The target is an SGNH hydrolase-type esterase domain-containing protein from Alphaproteobacteria.

Target sequence: MKIGFFGDSFTAGIGDPEGKGWAGRLCDAEGHTHVNFGVPGDTSEGVMARWQAEAEGHGFDRLVFMVGSNDALLNEHRRVTINEVNRLKNAKAIMVGARAMAPTLFISALPVADDGPASGRIGDMARQMGMIARINRVAYVDICAEVAASSVWRDEAMANDGAHPGAGGYRLVADLIAANPVWQGFIQA

Starting minibinder sequence: MTEEERRALREKNRAVVRLFFSGDDMTEEEVDRAVEEYERRAKGKSYAEQIEIIEELIEEAEQ

Computed backbone of the complex, before any changes:
């Protein structure tokens, strides 16, 4: 399969000394080719604005999105960067557009190890994100709780910059996705 | 919770319900009915219970 991956720094694999992140590890293990469009710092708004132009002309067999971690951070006014309603609105807009191009999957946003309140907001959205994906006929993999519970994820992120893990954390994410039946069905030709 | 806060939460959840149902598969009349039914069921409920009600409405619409 040729897969396009979209998201933020977690999709880009920031912090991974091997430079693969979870997307590269997942594709290497399963024999897919891919292009990684992760942009550090992006919100659902940023991904919504760029993904279609980035995806066009590649002939992707599958599109995969992971967005929302940066949406849940507080801005300089002590308010979430993208509120819950707009986060769902942005995700829906991506889902409708992306499924018209190719079979599409969303993965739950990942927790930020040094920001418990933001991680809580990310986890609170996971059920609603799954509901909006279902209504829009987009596959959804929710791994947020498993990643949040992982000492490997947390300890690597805290040893680095508080947010981004190393090889162990990204391998965990890749392994959780690969083991998920929704992913397994999604990637079947 | 103040009355203003309670109203703001209801308006947010109303917007979320409308967002879940606005699309190819639903008429505006069907969306309006889902929002009205949500408001009826969600009165006096906790945030967690309100999210469960939204999911129930989605499941019913899929029947």
């Amino acid at each position: 399969m040729k897969i396009g991956f979209f998201g933020d720094s977690f999709t880009a694999g920031i912090g991974d000394p091997e430079g693969k992140g979870w997307a590269g590890r997942l594709c290497d293990a399963e024999g897919h080719t891919h292009v990684n469009f992760g942009v550090p710092g992006d919100t659902s708004e940023g991904v919504m604005a760029r993904w279609q132009a980035e995806a066009e002309g590649h002939g992707f067999d599958r599109l995969v999105f992971m967005v929302g971690s940066n949406d849940a951070l507080l801005n300089e006014h002590r308010r979430v960067t993208i509120n819950e309603v707009n986060r769902l609105k942005n995700a829906k807009a991506i889902m409708v557009g992306a499924r018209a191009m190719a079979p599409t999957l969303f993965i739950s946003a990942l927790p930020v190890a040094d920001d418990g309140p933001a991680s809580g907001r990310i986890g609170d959205m996971a059920r609603q994100m799954g509901m909006i994906a279902r209504i829009n006929r987009v596959a959804y993999v929710d791994i947020c709780a498993e990643v949040a519970a992982s000492s490997v994820w947390r300890d690597e992120a805290m040893a680095n910059d508080g947010a981004h893990p190393g090889a162990g954390g990204y391998r965990l994410v890749a392994d959780l996705i690969a083991a998920n039946p929704v992913w397994q069905g999604f990637i079947q030709a | 919770m103040t009355e203003e806060e309670r109203r703001a939460l209801r308006e947010k959840n109303r917007a979320v319900v409308r967002l879940f149902f606005s699309g190819d598969d639903m008429t505006e009349e069907e969306v309006d009915r889902a929002v009205e039914e949500y408001e009826r069921r969600a009165k006096g409920k906790s945030y967690a219970e309100q999210i469960e009600i939204i999911e129930e409405l989605i499941e019913e619409a899929e029947q």

Every structure and binding outcome described here is a computational prediction, not a measurement.

## Trial 1: K12I

K12I is predicted to weaken binding greatly, so the starting design remains the baseline. On binder helix 1, K12 forms a salt bridge with target E84, which isoleucine cannot do. The variant cannot be placed reliably on the target, perhaps because nothing else in this design pairs with that acid.

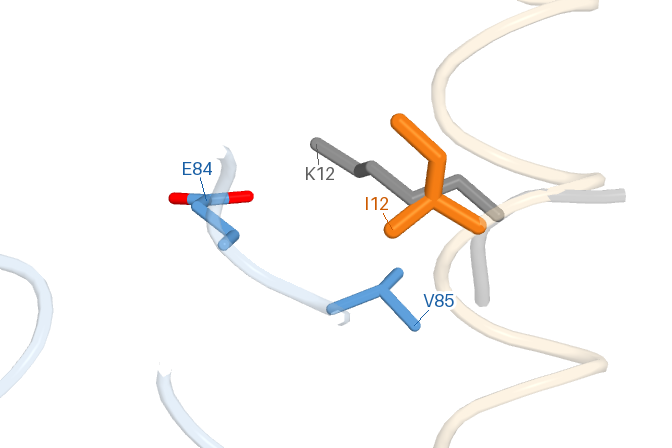
K12I overlaid on the earlier pose near target E84 and V85, with the old side chain gray, the new one orange and target residues blue. Throughout, dashed lines are the polar contacts of just the one model drawn; the description keeps to bonds found in a majority of the models.

## Trial 2: Y47K/I54Q

Y47K/I54Q is a better predicted binder and becomes the baseline. On binder helix 3, position 47 trades a hydrogen bond with target Q128 for a salt bridge with target E84. Position 54, which only grazed target M131, takes over hydrogen bonding to Q128. Together these polar pairings appear to outweigh lost contacts with target L88 and K92, though neither mutation is tested alone.

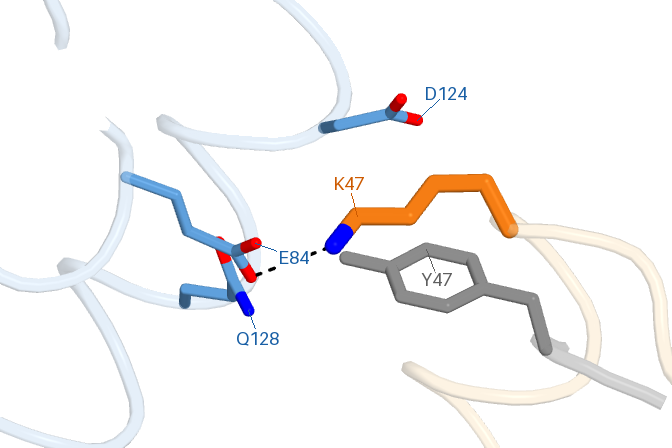
Y47K with target E84, D124 and Q128.

## Trial 3: F20I/I58F

Predicted affinity is higher with F20I/I58F, and both mutations carry forward. On helix 1, the smaller I20 keeps target M131 and I132 but gives up L88, Q128 and I135. On helix 3, position 58 extends its reach from target M131 to R134 and I135. An aromatic ring may fit this largely hydrophobic patch better from position 58, but either mutation could account for the gain.

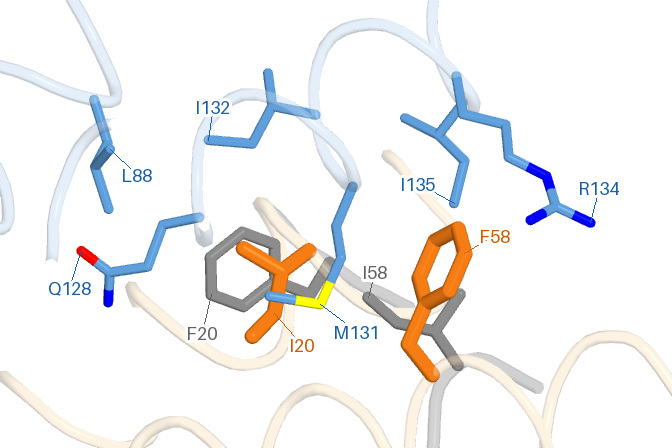
F20I/I58F with target L88, Q128, M131, I132, R134 and I135.

## Trial 4: I20L/Q54M

I20L/Q54M is computed to be strongly unfavorable and is dropped. L20 touches target M131 and I132, as isoleucine does, while M54 gives up the hydrogen bond to target Q128 and rests against M131. That lost bond is the likelier cause, although leucine's different branching may also matter.

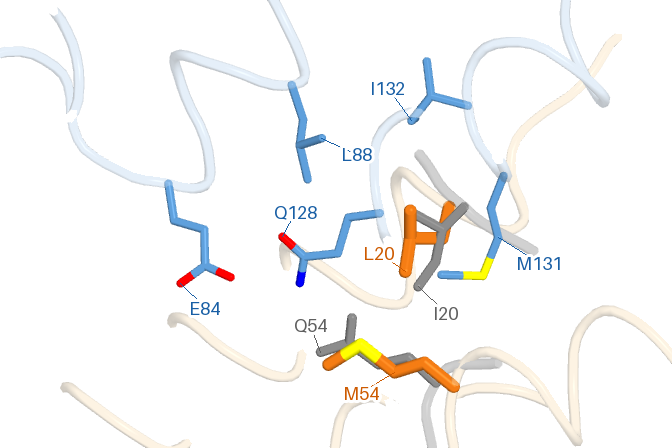
I20L/Q54M with target E84, L88, Q128, M131 and I132.

## Trial 5: F21Y/Q54E

F21Y/Q54E is expected to be a weaker binder, and the baseline stands. Either ring at position 21 on helix 1 only brushes target I135. E54 keeps the hydrogen bond to target Q128 but brings a negative charge near target E84. Repulsion is plausible, but cannot be separated here from the effect of the tyrosine.

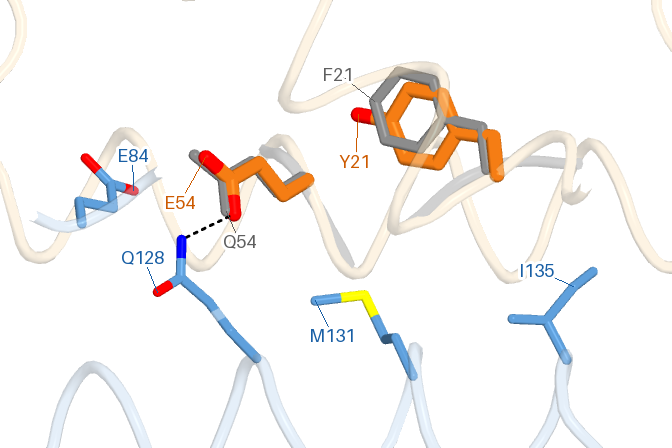
F21Y/Q54E with target E84, Q128, M131 and I135.

## Trial 6: S22G/Q54E

S22G/Q54E leaves predicted affinity about the same and is not adopted. Glycine removes a marginal contact between the binder's loop and target I135. E54 again bonds to target Q128 while sitting near E84. Either glycine offsets a charge penalty, or that penalty is small and F21Y explains much of the previous loss.

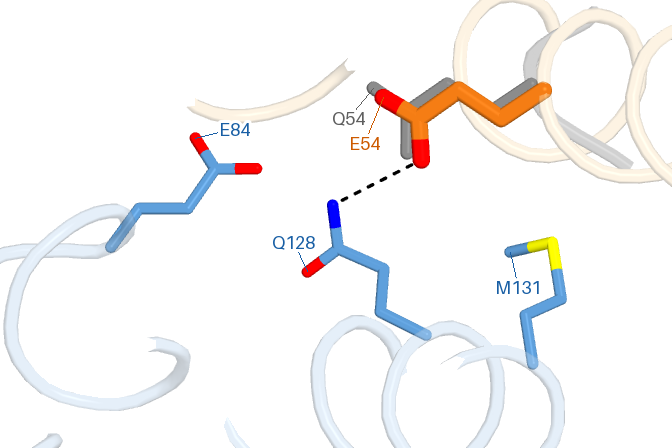
Q54E with target E84, Q128 and M131.

## Trial 7: V16R/L19E

V16R/L19E is a far poorer predicted binder and is discarded. On the baseline's helix 1, V16 lightly touches target E84 and V85, and L19 lies against target L88 and K89. The variant has no dependable bound model, but charged side chains probably suit the nonpolar V85 and L88 surface poorly.

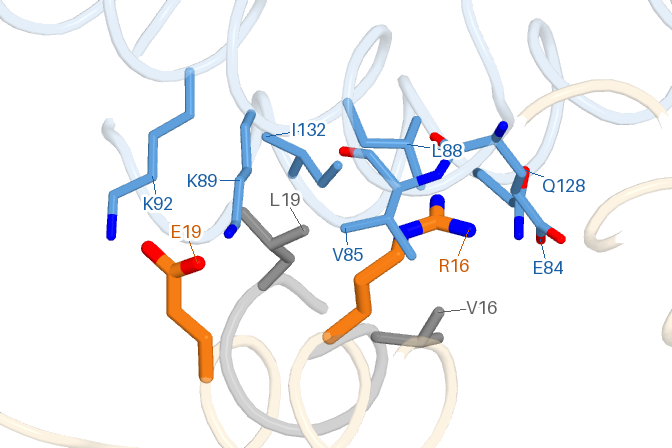
V16R/L19E overlaid on the earlier pose, with target residues including E84, V85, L88 and K89.

## Trial 8: I51V/E62L

I51V/E62L is computed to be roughly neutral, so the baseline is kept. On helix 3, V51 retains target D124 and R127 and adds Q128, while binder I20 loses target I132. L62 still leans on target R134 without the salt bridge, which suggests that this charge pair is dispensable.

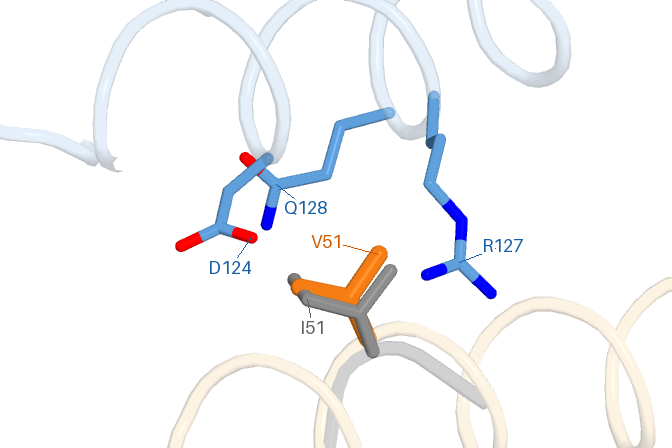
I51V with target D124, R127 and Q128.

## Trial 9: I20M/I51V

Predicted affinity is lower for I20M/I51V, which is set aside. Both positions keep their partners and add target Q128, so the contacts do not explain the loss. Since I51V is tolerated alongside E62L, suspicion falls on the longer, more flexible methionine.

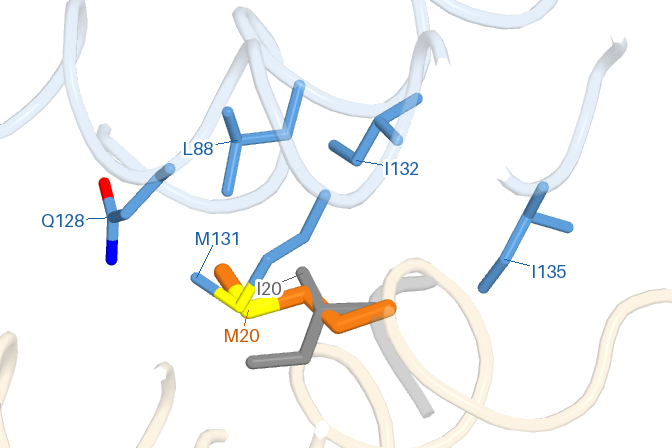
I20M with target L88, Q128, M131, I132 and I135.

## Trial 10: E62Y

E62Y makes no appreciable difference to predicted binding and is not retained. Tyrosine gives up both packing and the salt bridge with target R134, settling against target I135 instead. This end of helix 3 seems to accept either charge pairing or nonpolar contact.

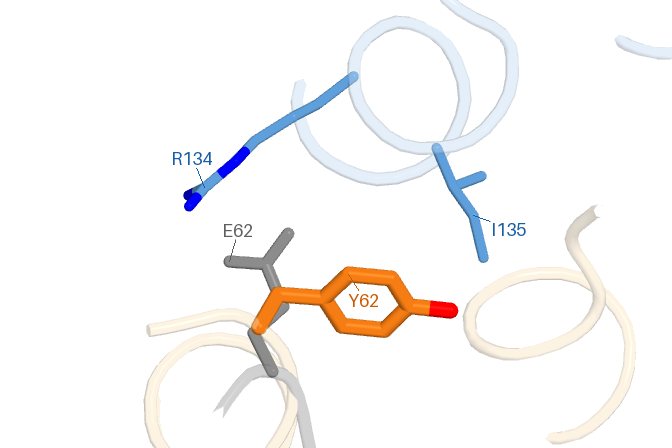
E62Y with target R134 and I135.

## Trial 11: I51V/E55D

I51V/E55D is predicted to weaken binding and is rejected. On helix 3, E55 lies along target R127 and forms a salt bridge with it, whereas the shorter D55 retains only target M131. V51 again adds target Q128, and binder I20 loses target I132. Binder E52 picks up a bridge to R127, apparently without making up for the reach lost at position 55.

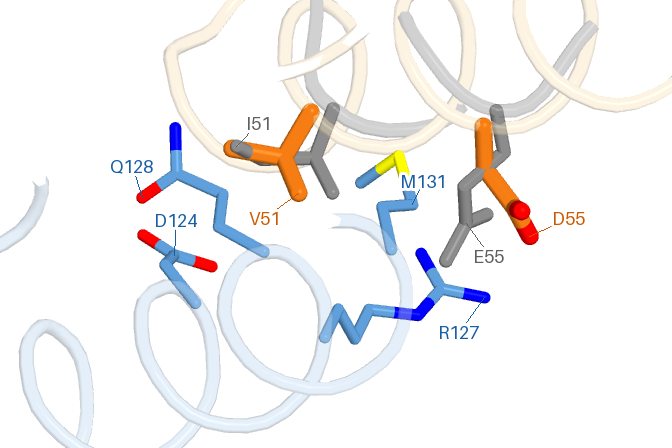
I51V/E55D with target D124, R127, Q128 and M131.

## Trial 12: Q54Y

Q54Y is expected to be a much weaker binder, leaving the baseline in place. Tyrosine lies against target Q128 and M131 but loses the hydrogen bond to Q128. Together with the methionine and glutamate variants, this suggests that position 54 needs a modestly sized polar group able to make that bond.

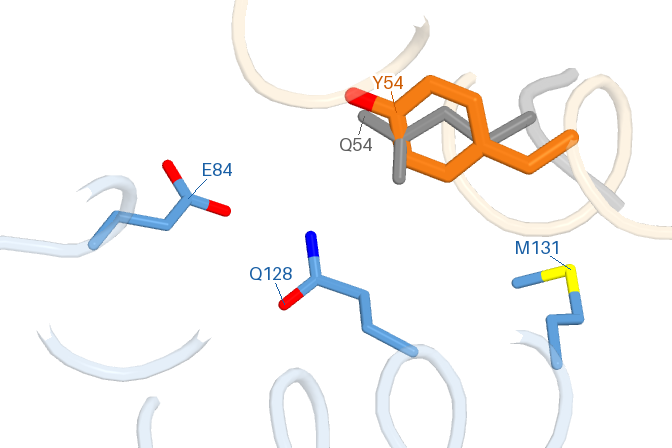
Q54Y with target E84, Q128 and M131.

## Trial 13: L19S/E55Q

Predicted affinity is far lower with L19S/E55Q, and neither mutation is kept. The small, polar S19 still touches target L88 but no longer reaches K89. Q55 keeps target M131 but replaces the salt bridge to target R127 with a hydrogen bond. Reduced packing and lost charge pairing may both contribute.

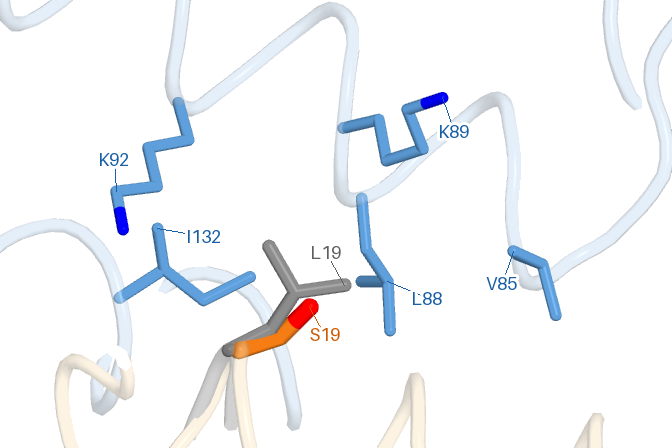
L19S with target V85, L88, K89, K92 and I132.

## Trial 14: K12D

K12D is predicted to strengthen binding and gives the new baseline. Position 12 exchanges its salt bridge with target E84 for contact with V85, and binder V16 gains target L88. Closer seating of helix 1 may explain the benefit. Unlike in the K12I trial, binder K47 is present to pair with E84, which may make K12 expendable.

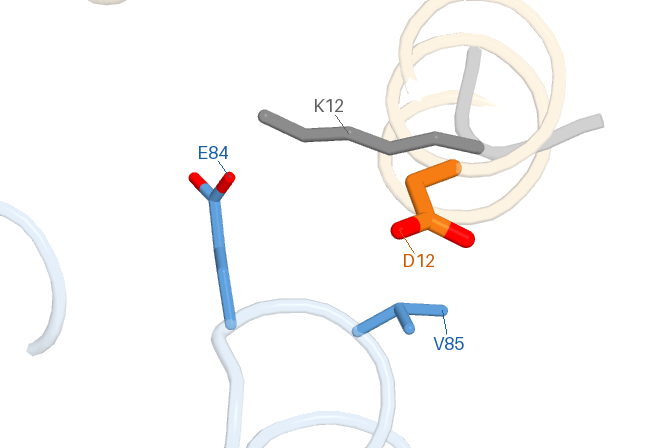
K12D with target E84 and V85.

## Trial 15: I20F/G23D

I20F/G23D is computed to be highly unfavorable and is not carried forward. F20 adds target Q128, while D23 in the loop makes no lasting contact where glycine skimmed target I135 and N136. Binder L19 gains target K92, but binder V16 loses target E84, V85 and L88. The bulky ring may lift that part of helix 1 away, though replacing a flexible loop glycine could also be responsible.

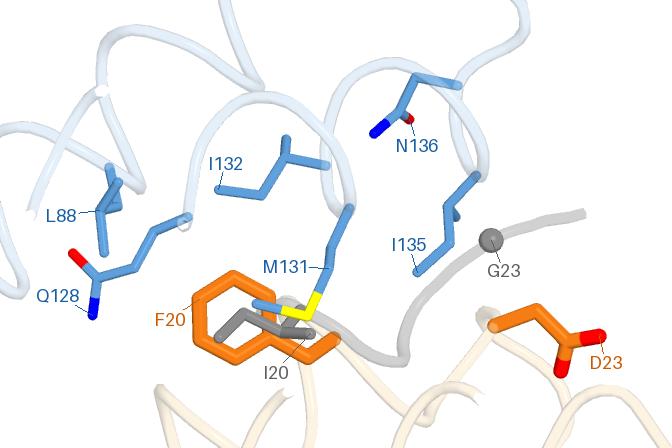
I20F/G23D with target L88, Q128, M131, I132, I135 and N136.

## What this target wants

The best design is K12D/F20I/Y47K/I54Q/I58F, with a confidently modelled interface and far higher predicted affinity than the start.

Final sequence: MTEEERRALREDNRAVVRLIFSGDDMTEEEVDRAVEEYERRAKGKSKAEQIEIQEELFEEAEQ

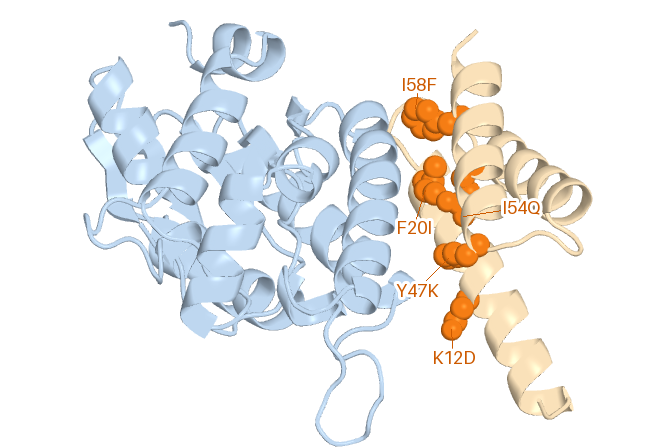
The final complex, with the target pale blue, the binder pale orange and side chains that differ from the start as orange spheres.

The predictions favor nonpolar side chains over two target patches. Binder A15, V16 and L19 cover the surface around target V85 and L88. A compact I20 and an aromatic F58 on the binder share the patch formed by target M131, I132 and I135.

Around these patches, the predictions favor polar partners of suitable length: binder K47 for target E84, binder Q54 for target Q128, and binder E55 for target R127. Q54 has the most direct support of the three. With K47 present, aspartate is preferred to lysine at binder position 12. Position 62 is permissive, and position 51 appears to accept isoleucine or valine.

The models argue against tyrosine at binder position 54 and against leaving target E84 without a partner. On the less certain evidence of paired mutations, they also disfavor methionine at 54, charged or small polar residues on the helix 1 face at 16 and 19, leucine, methionine or phenylalanine at 20, and shortening or neutralizing E55.